Designing a minibinder for a Haloarculaceae acyl-CoA thioesterase

The binder covers a strand of this thioesterase, the helical surface beside it and several nearby loops, a patch that mixes hydrophobic and charged side chains. The 74-residue binder meets it mainly with its third strand and its helix.

Target sequence: MPYESTWTIYAGDTDYSGRIYTPVVIDYVIRTLADFRTSVGFPDRRFETGPVVPPARHIDIEYLGAIRVDDELTIALTPTVGSTSVTHAFTGTVDGTVVVDGELTVVFIDTETEEPVPVPEDLVPALRSIAADAPET

Starting binder: GRIRLEVDIEIERDDDGRWSVELEARLHFRSPDFSYDASMRYRFRDLDPPELFSALFNVPDLIRLFLRLFFRFR

Computed backbone of the complex, before any changes:
């Protein structure tokens, strides 16, 4: 079962025509990922002092439909766990219609050596519980 | 260290006369002991001319966000 968060689109998220600024969609995806990690014991403050941080490596997003003020945008995340990276496939829906999809890849880096390191062991079970090939619950 | 940023924008007209935009940005960071790559790809489909114009106006903000995300997480 994917992890989901729902966001109300406010006027501050939109341009003069009432359409979402497209960078805002990426920000909501990042916030949804942060919400998931917080829910499983990895809030952003846990990474602030190191030694391991998960910077973004790759973002691929396809805008498929209009998103407007007052829409309820639901972002769903489905991770694939690699050795040192996690790729989060995401979809964004408004009223059940997919309006955006893509993927976000993060790589876990040791802040002192600046080299990739394994995905934290205590994060892996949580990621696999919502992974693409996880049993439905 | 050294930073290289590549930005590519492709604009195509579809079979039914509507437009598509693809923005790619790639960031290559290199230091004596480490290299790190990051990328972004943003794709718009089925745009009419006003929508195409809007998508292109967002490009600088998309690039700025990409750079912010890379440097925020180191």
């Amino acid at each position: 079962m994917p992890y989901e968060s729902t966001w109300t689109i406010y006027a501050g998220d939109t341009d003069y025509s009432g359409r979402i600024y497209t960078p805002v969609v990426i920000d909501y995806v990042i916030r949804t990922l942060a919400d998931f990690r917080t829910s499983v014991g990895f809030p952003d403050r846990r990474f602030e002092t190191g030694p391991v941080v998960p910077p973004a490596r790759h973002i691929d997003i396809e805008y498929l439909g209009a998103i407007r003020v007052d829409d309820e945008l639901t972002i769903a995340l489905t991770p694939t766990v690699g050795s040192t990276s996690v790729t989060h496939a995401f979809t964004g829906t408004v009223d059940g219609t997919v309006v955006v999809d893509g993927e976000l890849t993060v790589v876990f880096i040791d802040t002192e050596t600046e080299e990739p390191v394994p995905v934290p062991e205590d994060l892996v079970p949580a990621l696999r519980s919502i992974a693409a090939d996880a049993p439905e619950t | 260290g050294r930073i290289r940023l590549e930005v590519d924008i492709e604009i195509e007209r579809d079979d039914d006369g509507r437009w598509s935009v693809e923005l790619e940005a790639r960031l290559h960071f290199r230091s004596p002991d480490f290299s790190y790559d990051a990328s972004m790809r943003y794709r718009f489909r089925d745009l009419d001319p006003p929508e195409l114009f809007s998508a292109l106006f967002n490009v600088p903000d998309l690039i700025r966000l990409f750079l912010r995300l890379f440097f925020r997480f180191r």

Every structure here, and every gain, loss or tie, is computed rather than measured. Each variant is built on and compared with the working design, the best so far. Replacements are always in the binder, and target residues are marked as such.

Problem: What do R41K in the third strand and F73V near the C-terminus do?

Solution: The pair is computed to be unfavorable. R41 forms a salt bridge with target D60, and F73 rests on target P54. Lysine keeps the charge but has less reach, and valine offers less surface. The variant cannot be placed reliably, and either replacement could be responsible.

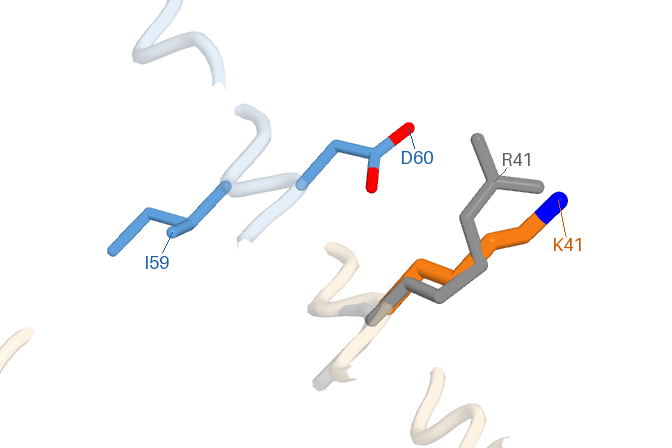
R41K near target I59 and D60, with the old side chain gray, the new one orange and target residues blue. These views use one predicted model apiece and draw its polar contacts as dashes; the description keeps to bonds found in a majority of the models.

Problem: How does R43D, further along that strand, fare?

Solution: It underperforms in silico. R43 forms salt bridges with target D60 and E62. The new binding arrangement is uncertain, but aspartate would probably be repelled by these acids.

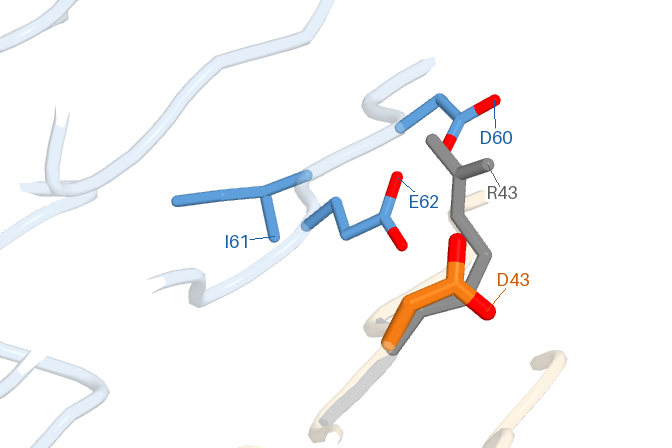
R43D, overlaid on the earlier pose, near target D60, I61 and E62.

Problem: What follows from L65F and L69M in the helix?

Solution: Together they are predicted to be deleterious. L65 lies against target P23 and I26, and L69 against target I30. Both replacements stay hydrophobic, so shape may matter, though no dependable pose emerges to show how.

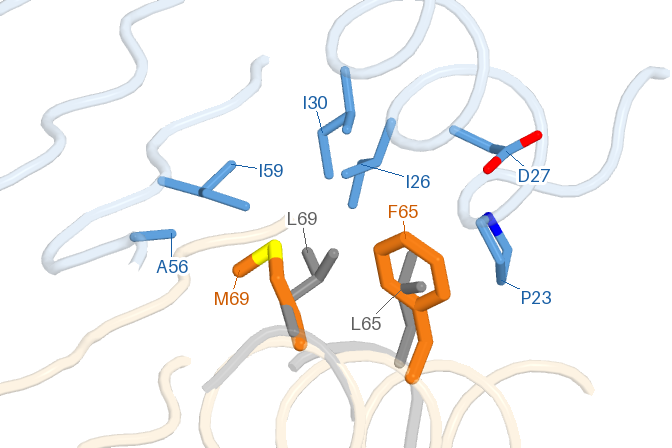
L65F and L69M near target P23, I26 and I30.

Problem: What is the effect of R43G?

Solution: By the model, this variant is less likely to bind, and its placement is unclear. Glycine gives up the salt bridges to target D60 and E62 and tends to loosen strands. Even without an added negative charge, losing this arginine appears costly.

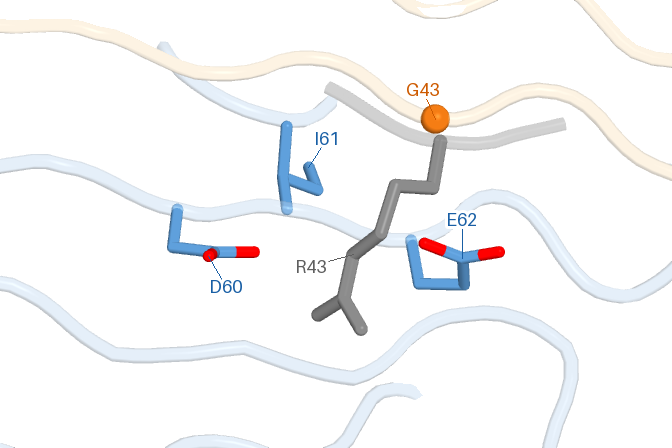
R43G near target D60, I61 and E62.

Problem: How do S39Y in the third strand and R45H just beyond it compare?

Solution: The variant underperforms in silico, with no settled pose. S39 hydrogen-bonds to target H58, where tyrosine may be too bulky. R45 pairs with target E62, a role that shorter, mostly neutral histidine would fill poorly. Their effects cannot be separated.

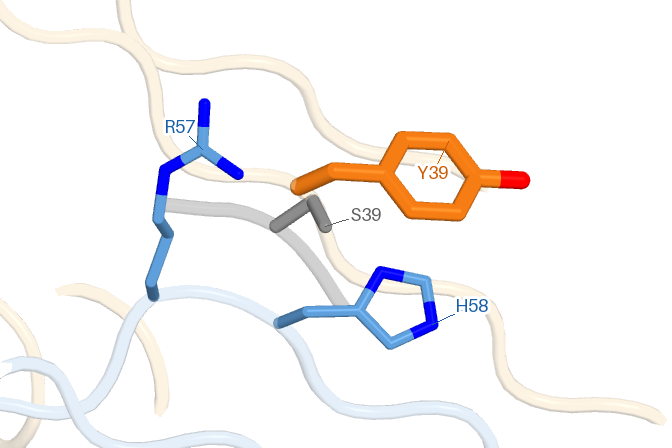
S39Y near target R57 and H58.

Problem: What happens with R41W in the strand and L62Q in the helix?

Solution: The combination is computed to be unfavorable. Tryptophan cannot keep the salt bridge to target D60, and glutamine puts a polar group where leucine meets target T22 and P23. Either could explain why the model finds no convincing placement.

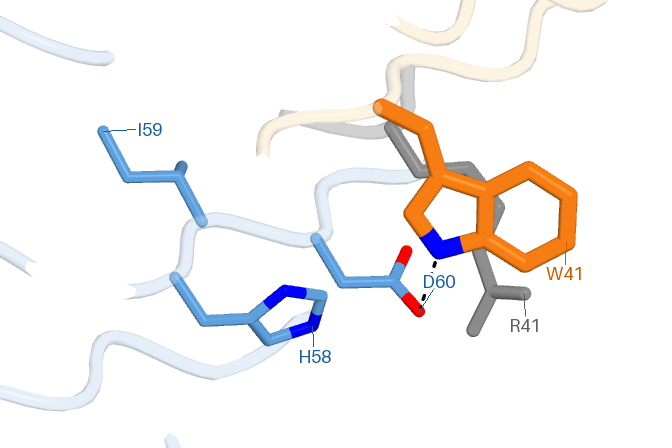
R41W near target H58, I59 and D60.

Problem: What does L62A do alone?

Solution: It is predicted to be beneficial and joins the working design. Alanine only grazes target P23, but binder Y42 gains a hydrogen bond to target T22, and binder F73 reaches target D44. The trimmed side chain may let its neighbors settle differently.

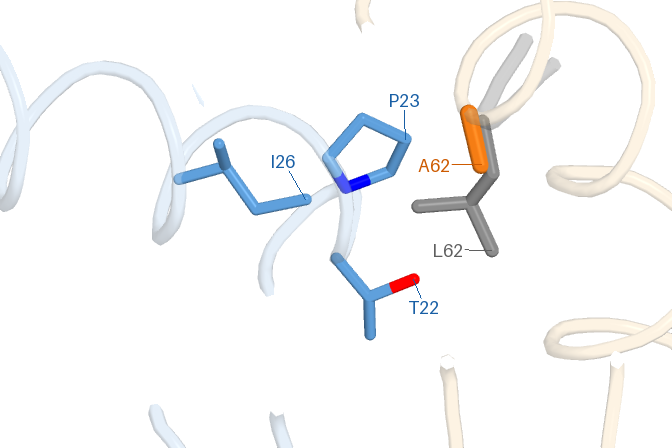
L62A near target T22, P23 and I26.

Problem: What comes of D37N and Y42H, both in the third strand?

Solution: The pair is predicted to be strongly deleterious. The binder adopts another pose, in which neither new residue keeps steady contact. D37 only brushes target R57, whereas Y42 hydrogen-bonds to target T22 and nestles against target I61 and Y63. Losing tyrosine is therefore the likelier cause, though it is not tested alone.

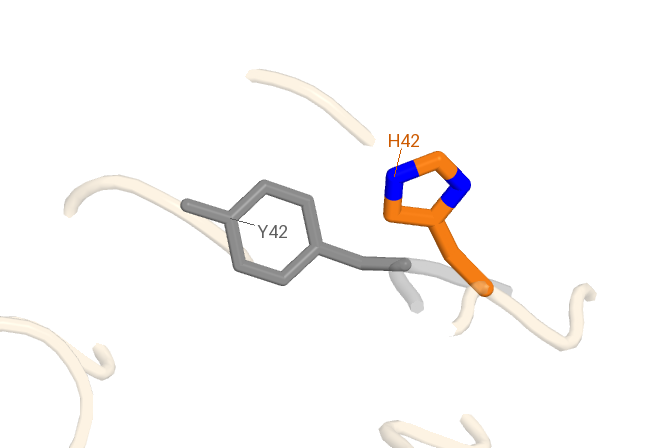
Y42H, with the old binder overlaid on the new pose and no target residue close enough to draw.

Problem: How does the design respond to Y36L in the strand and R68T in the helix?

Solution: It is much less likely to bind, by the model, and has no trustworthy pose. Y36 hydrogen-bonds to the backbone of target A56, and R68 forms a salt bridge with target D27. Neither new side chain can stand in for these interactions, but their shares of the loss are unknown.

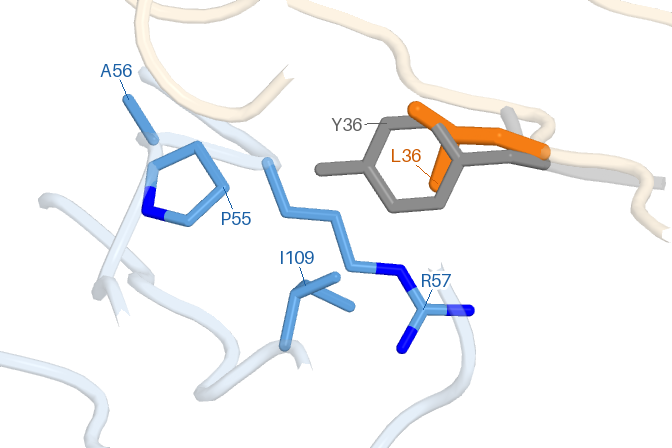
Y36L, overlaid on the earlier pose, near target P55, A56 and R57.

Problem: What do the loop replacements D33K and F73Y bring?

Solution: The variant outperforms in silico, and both are kept. D33 has no steady contact, while K33 just reaches target E112 and T113, where positive charge plausibly helps. Y73 stays on target V53 and P54 and adds P55, leaving target D44, F47 and E48. Rings sit well against proline, but neither replacement can claim the gain alone.

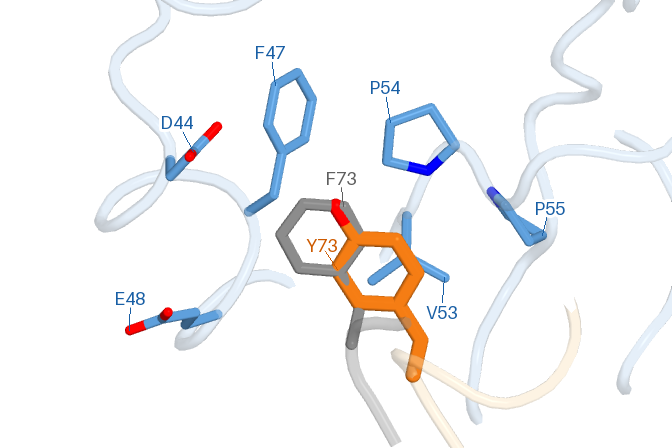
F73Y near target D44, F47, E48, V53, P54 and P55.

Problem: What about R72Y in the C-terminal loop?

Solution: This replacement is computed to be unfavorable. A salt bridge with target D44 becomes a hydrogen bond, suggesting that a neutral hydroxyl is a poorer partner for this acid.

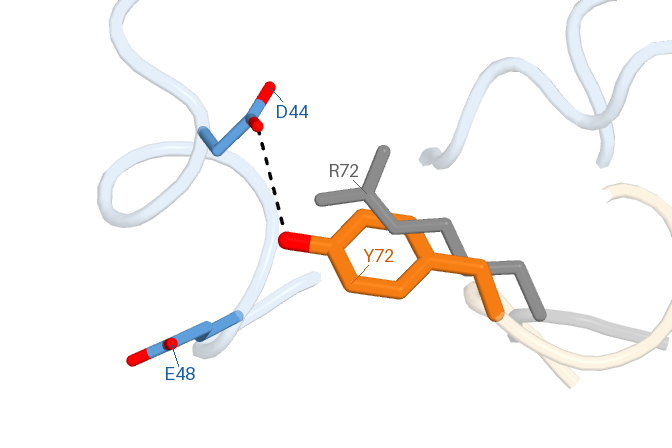
R72Y near target D44 and E48.

Problem: How does F70Y in the helix perform?

Solution: It underperforms by a wide margin in silico. F70 sits against target A56 and R57, whereas tyrosine only skims target P55 and A56, and binder Y73 loses target P55. The added hydroxyl may be hard to accommodate, displacing the ring and its neighbor.

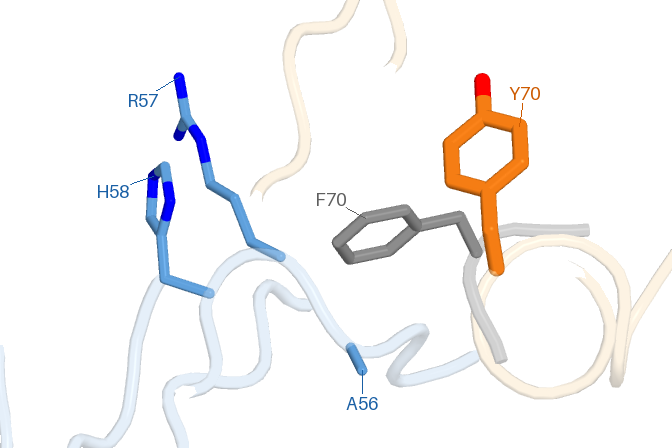
F70Y near target A56, R57 and H58.

Problem: What results from S54D and F70A, both in the helix?

Solution: The pair is computed to be favorable and enters the working design. Position 54 trades a hydrogen bond to target D15 for a salt bridge with target R19, despite lying near the like charge of D15. A70 keeps only light contact with target A56 and R57. The salt bridge may drive the gain, but it is not isolated.

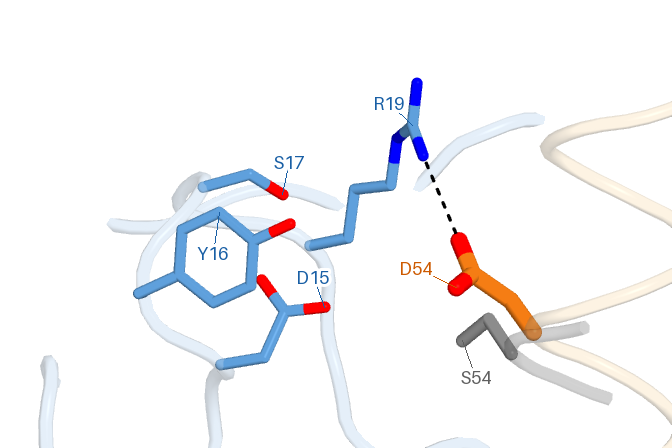
S54D near target D15 and R19.

Problem: How do M40N in the strand and P50Y in the helix turn out?

Solution: They are predicted to be highly deleterious, leaving the pose unresolved. M40 lies against target I59, a hydrophobic partner ill suited to asparagine. P50 has only glancing contact with target R19, but replacing it could alter the binder's own shape.

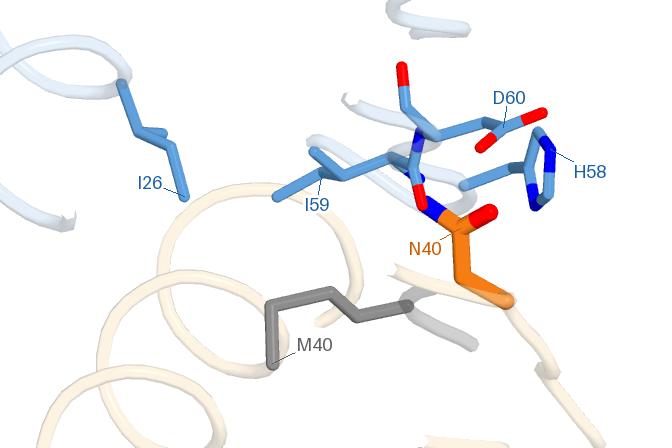
M40N, overlaid on the earlier pose, near target I26 and I59.

Problem: What do the helix replacements N58Y and A70Y do?

Solution: By the model, binding becomes less likely. Y58 still meets target Y21 and P23, but its hydrogen bond goes to target D15 instead of T22. Y70 makes no lasting contact, and binder R74 loses its salt bridge with target E114. Tyrosine at 70 is again suspect, though N58Y may contribute.

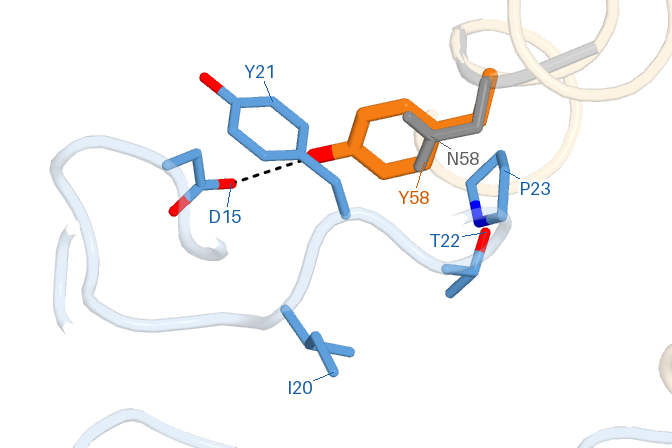
N58Y near target D15, Y21, T22 and P23.

Problem: What is the effect of Y36M in the third strand?

Solution: It is predicted to be beneficial and is carried forward. In the working design Y36 now leans on target R57, and methionine does likewise, while binder A70 gains a backbone hydrogen bond to that arginine. A flexible side chain may give R57 room to make this bond.

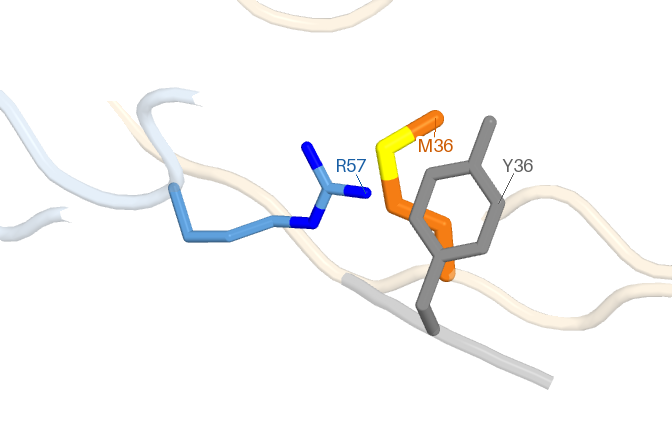
Y36M beside target R57.

Problem: How does A62F in the helix compare?

Solution: It is predicted to be neutral, so alanine stays. Phenylalanine fills space against target T22, P23, I26 and Y63, but binder Y42 loses its packing with target T22, and binder D54 its salt bridge with target R19. These changes seem to cancel, so size alone does not explain the preferences at 62.

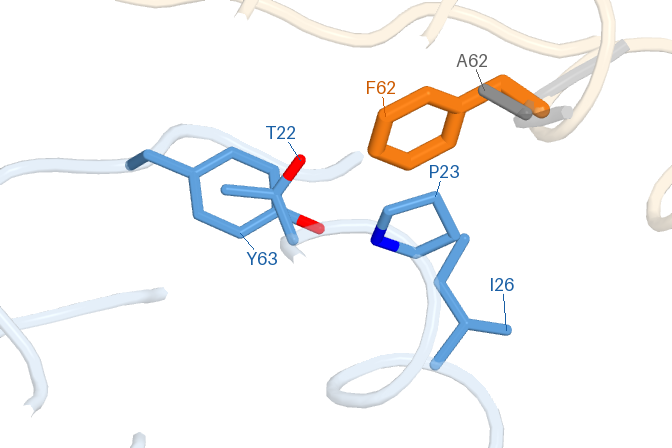
A62F near target T22, P23, I26 and Y63.

Problem: What follows from R43M in the strand and R72G in the loop?

Solution: The pair is computed to be very unfavorable. M43 keeps the backbone hydrogen bonds to target I61 and Y63 but loses the salt bridges to target D60 and E62. Position 72 swaps faint contact with target D44 for faint contact with target P55. Added packing by binder Y42 and R45 does not compensate. Lost charge at 43 fits the earlier variants there, though R72G may add to the cost.

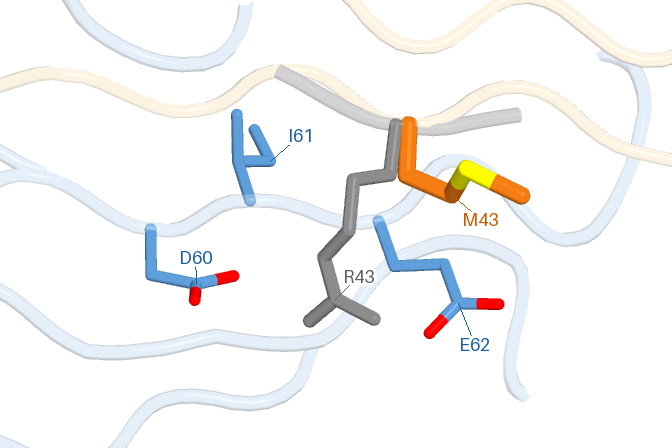
R43M near target D60, I61 and E62.

The best design carries D33K, Y36M, S54D, L62A, F70A and F73Y. It far outperforms the start in silico, and its interface is modelled with confidence.

Final binder: GRIRLEVDIEIERDDDGRWSVELEARLHFRSPKFSMDASMRYRFRDLDPPELFDALFNVPDAIRLFLRLAFRYR

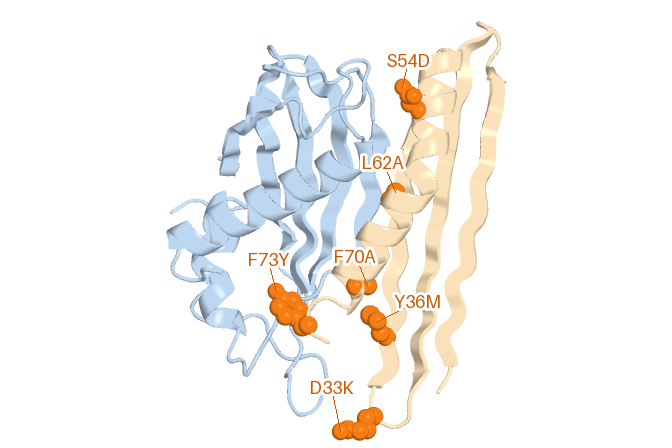
The final complex, with the target pale blue, the binder pale orange and side chains that differ from the start as orange spheres.

The predictions favor a binder strand whose positions 39, 41 and 43 pair backbone to backbone with target R57 through Y63. Arginines at binder 41, 43 and 45 face target D60 and E62, with the clearest evidence at 43. Binder M40 and Y42 supply packing and a hydrogen bond to target T22, while L65 and L69 cover the hydrophobic target P23, I26 and I30. Support for these residues, apart from R43, comes from paired replacements.

Around this core, the model prefers methionine at binder 36 and arginine over tyrosine at 72. Alanine at 62 beats leucine, and phenylalanine there adds nothing. Aspartate at 54 near target R19, alanine at 70, lysine at 33 and tyrosine at 73 are favored as parts of pairs. The predictions argue against removing positive charge opposite the target's acidic strand, placing tyrosine at 70, or adding bulk that displaces neighboring contacts.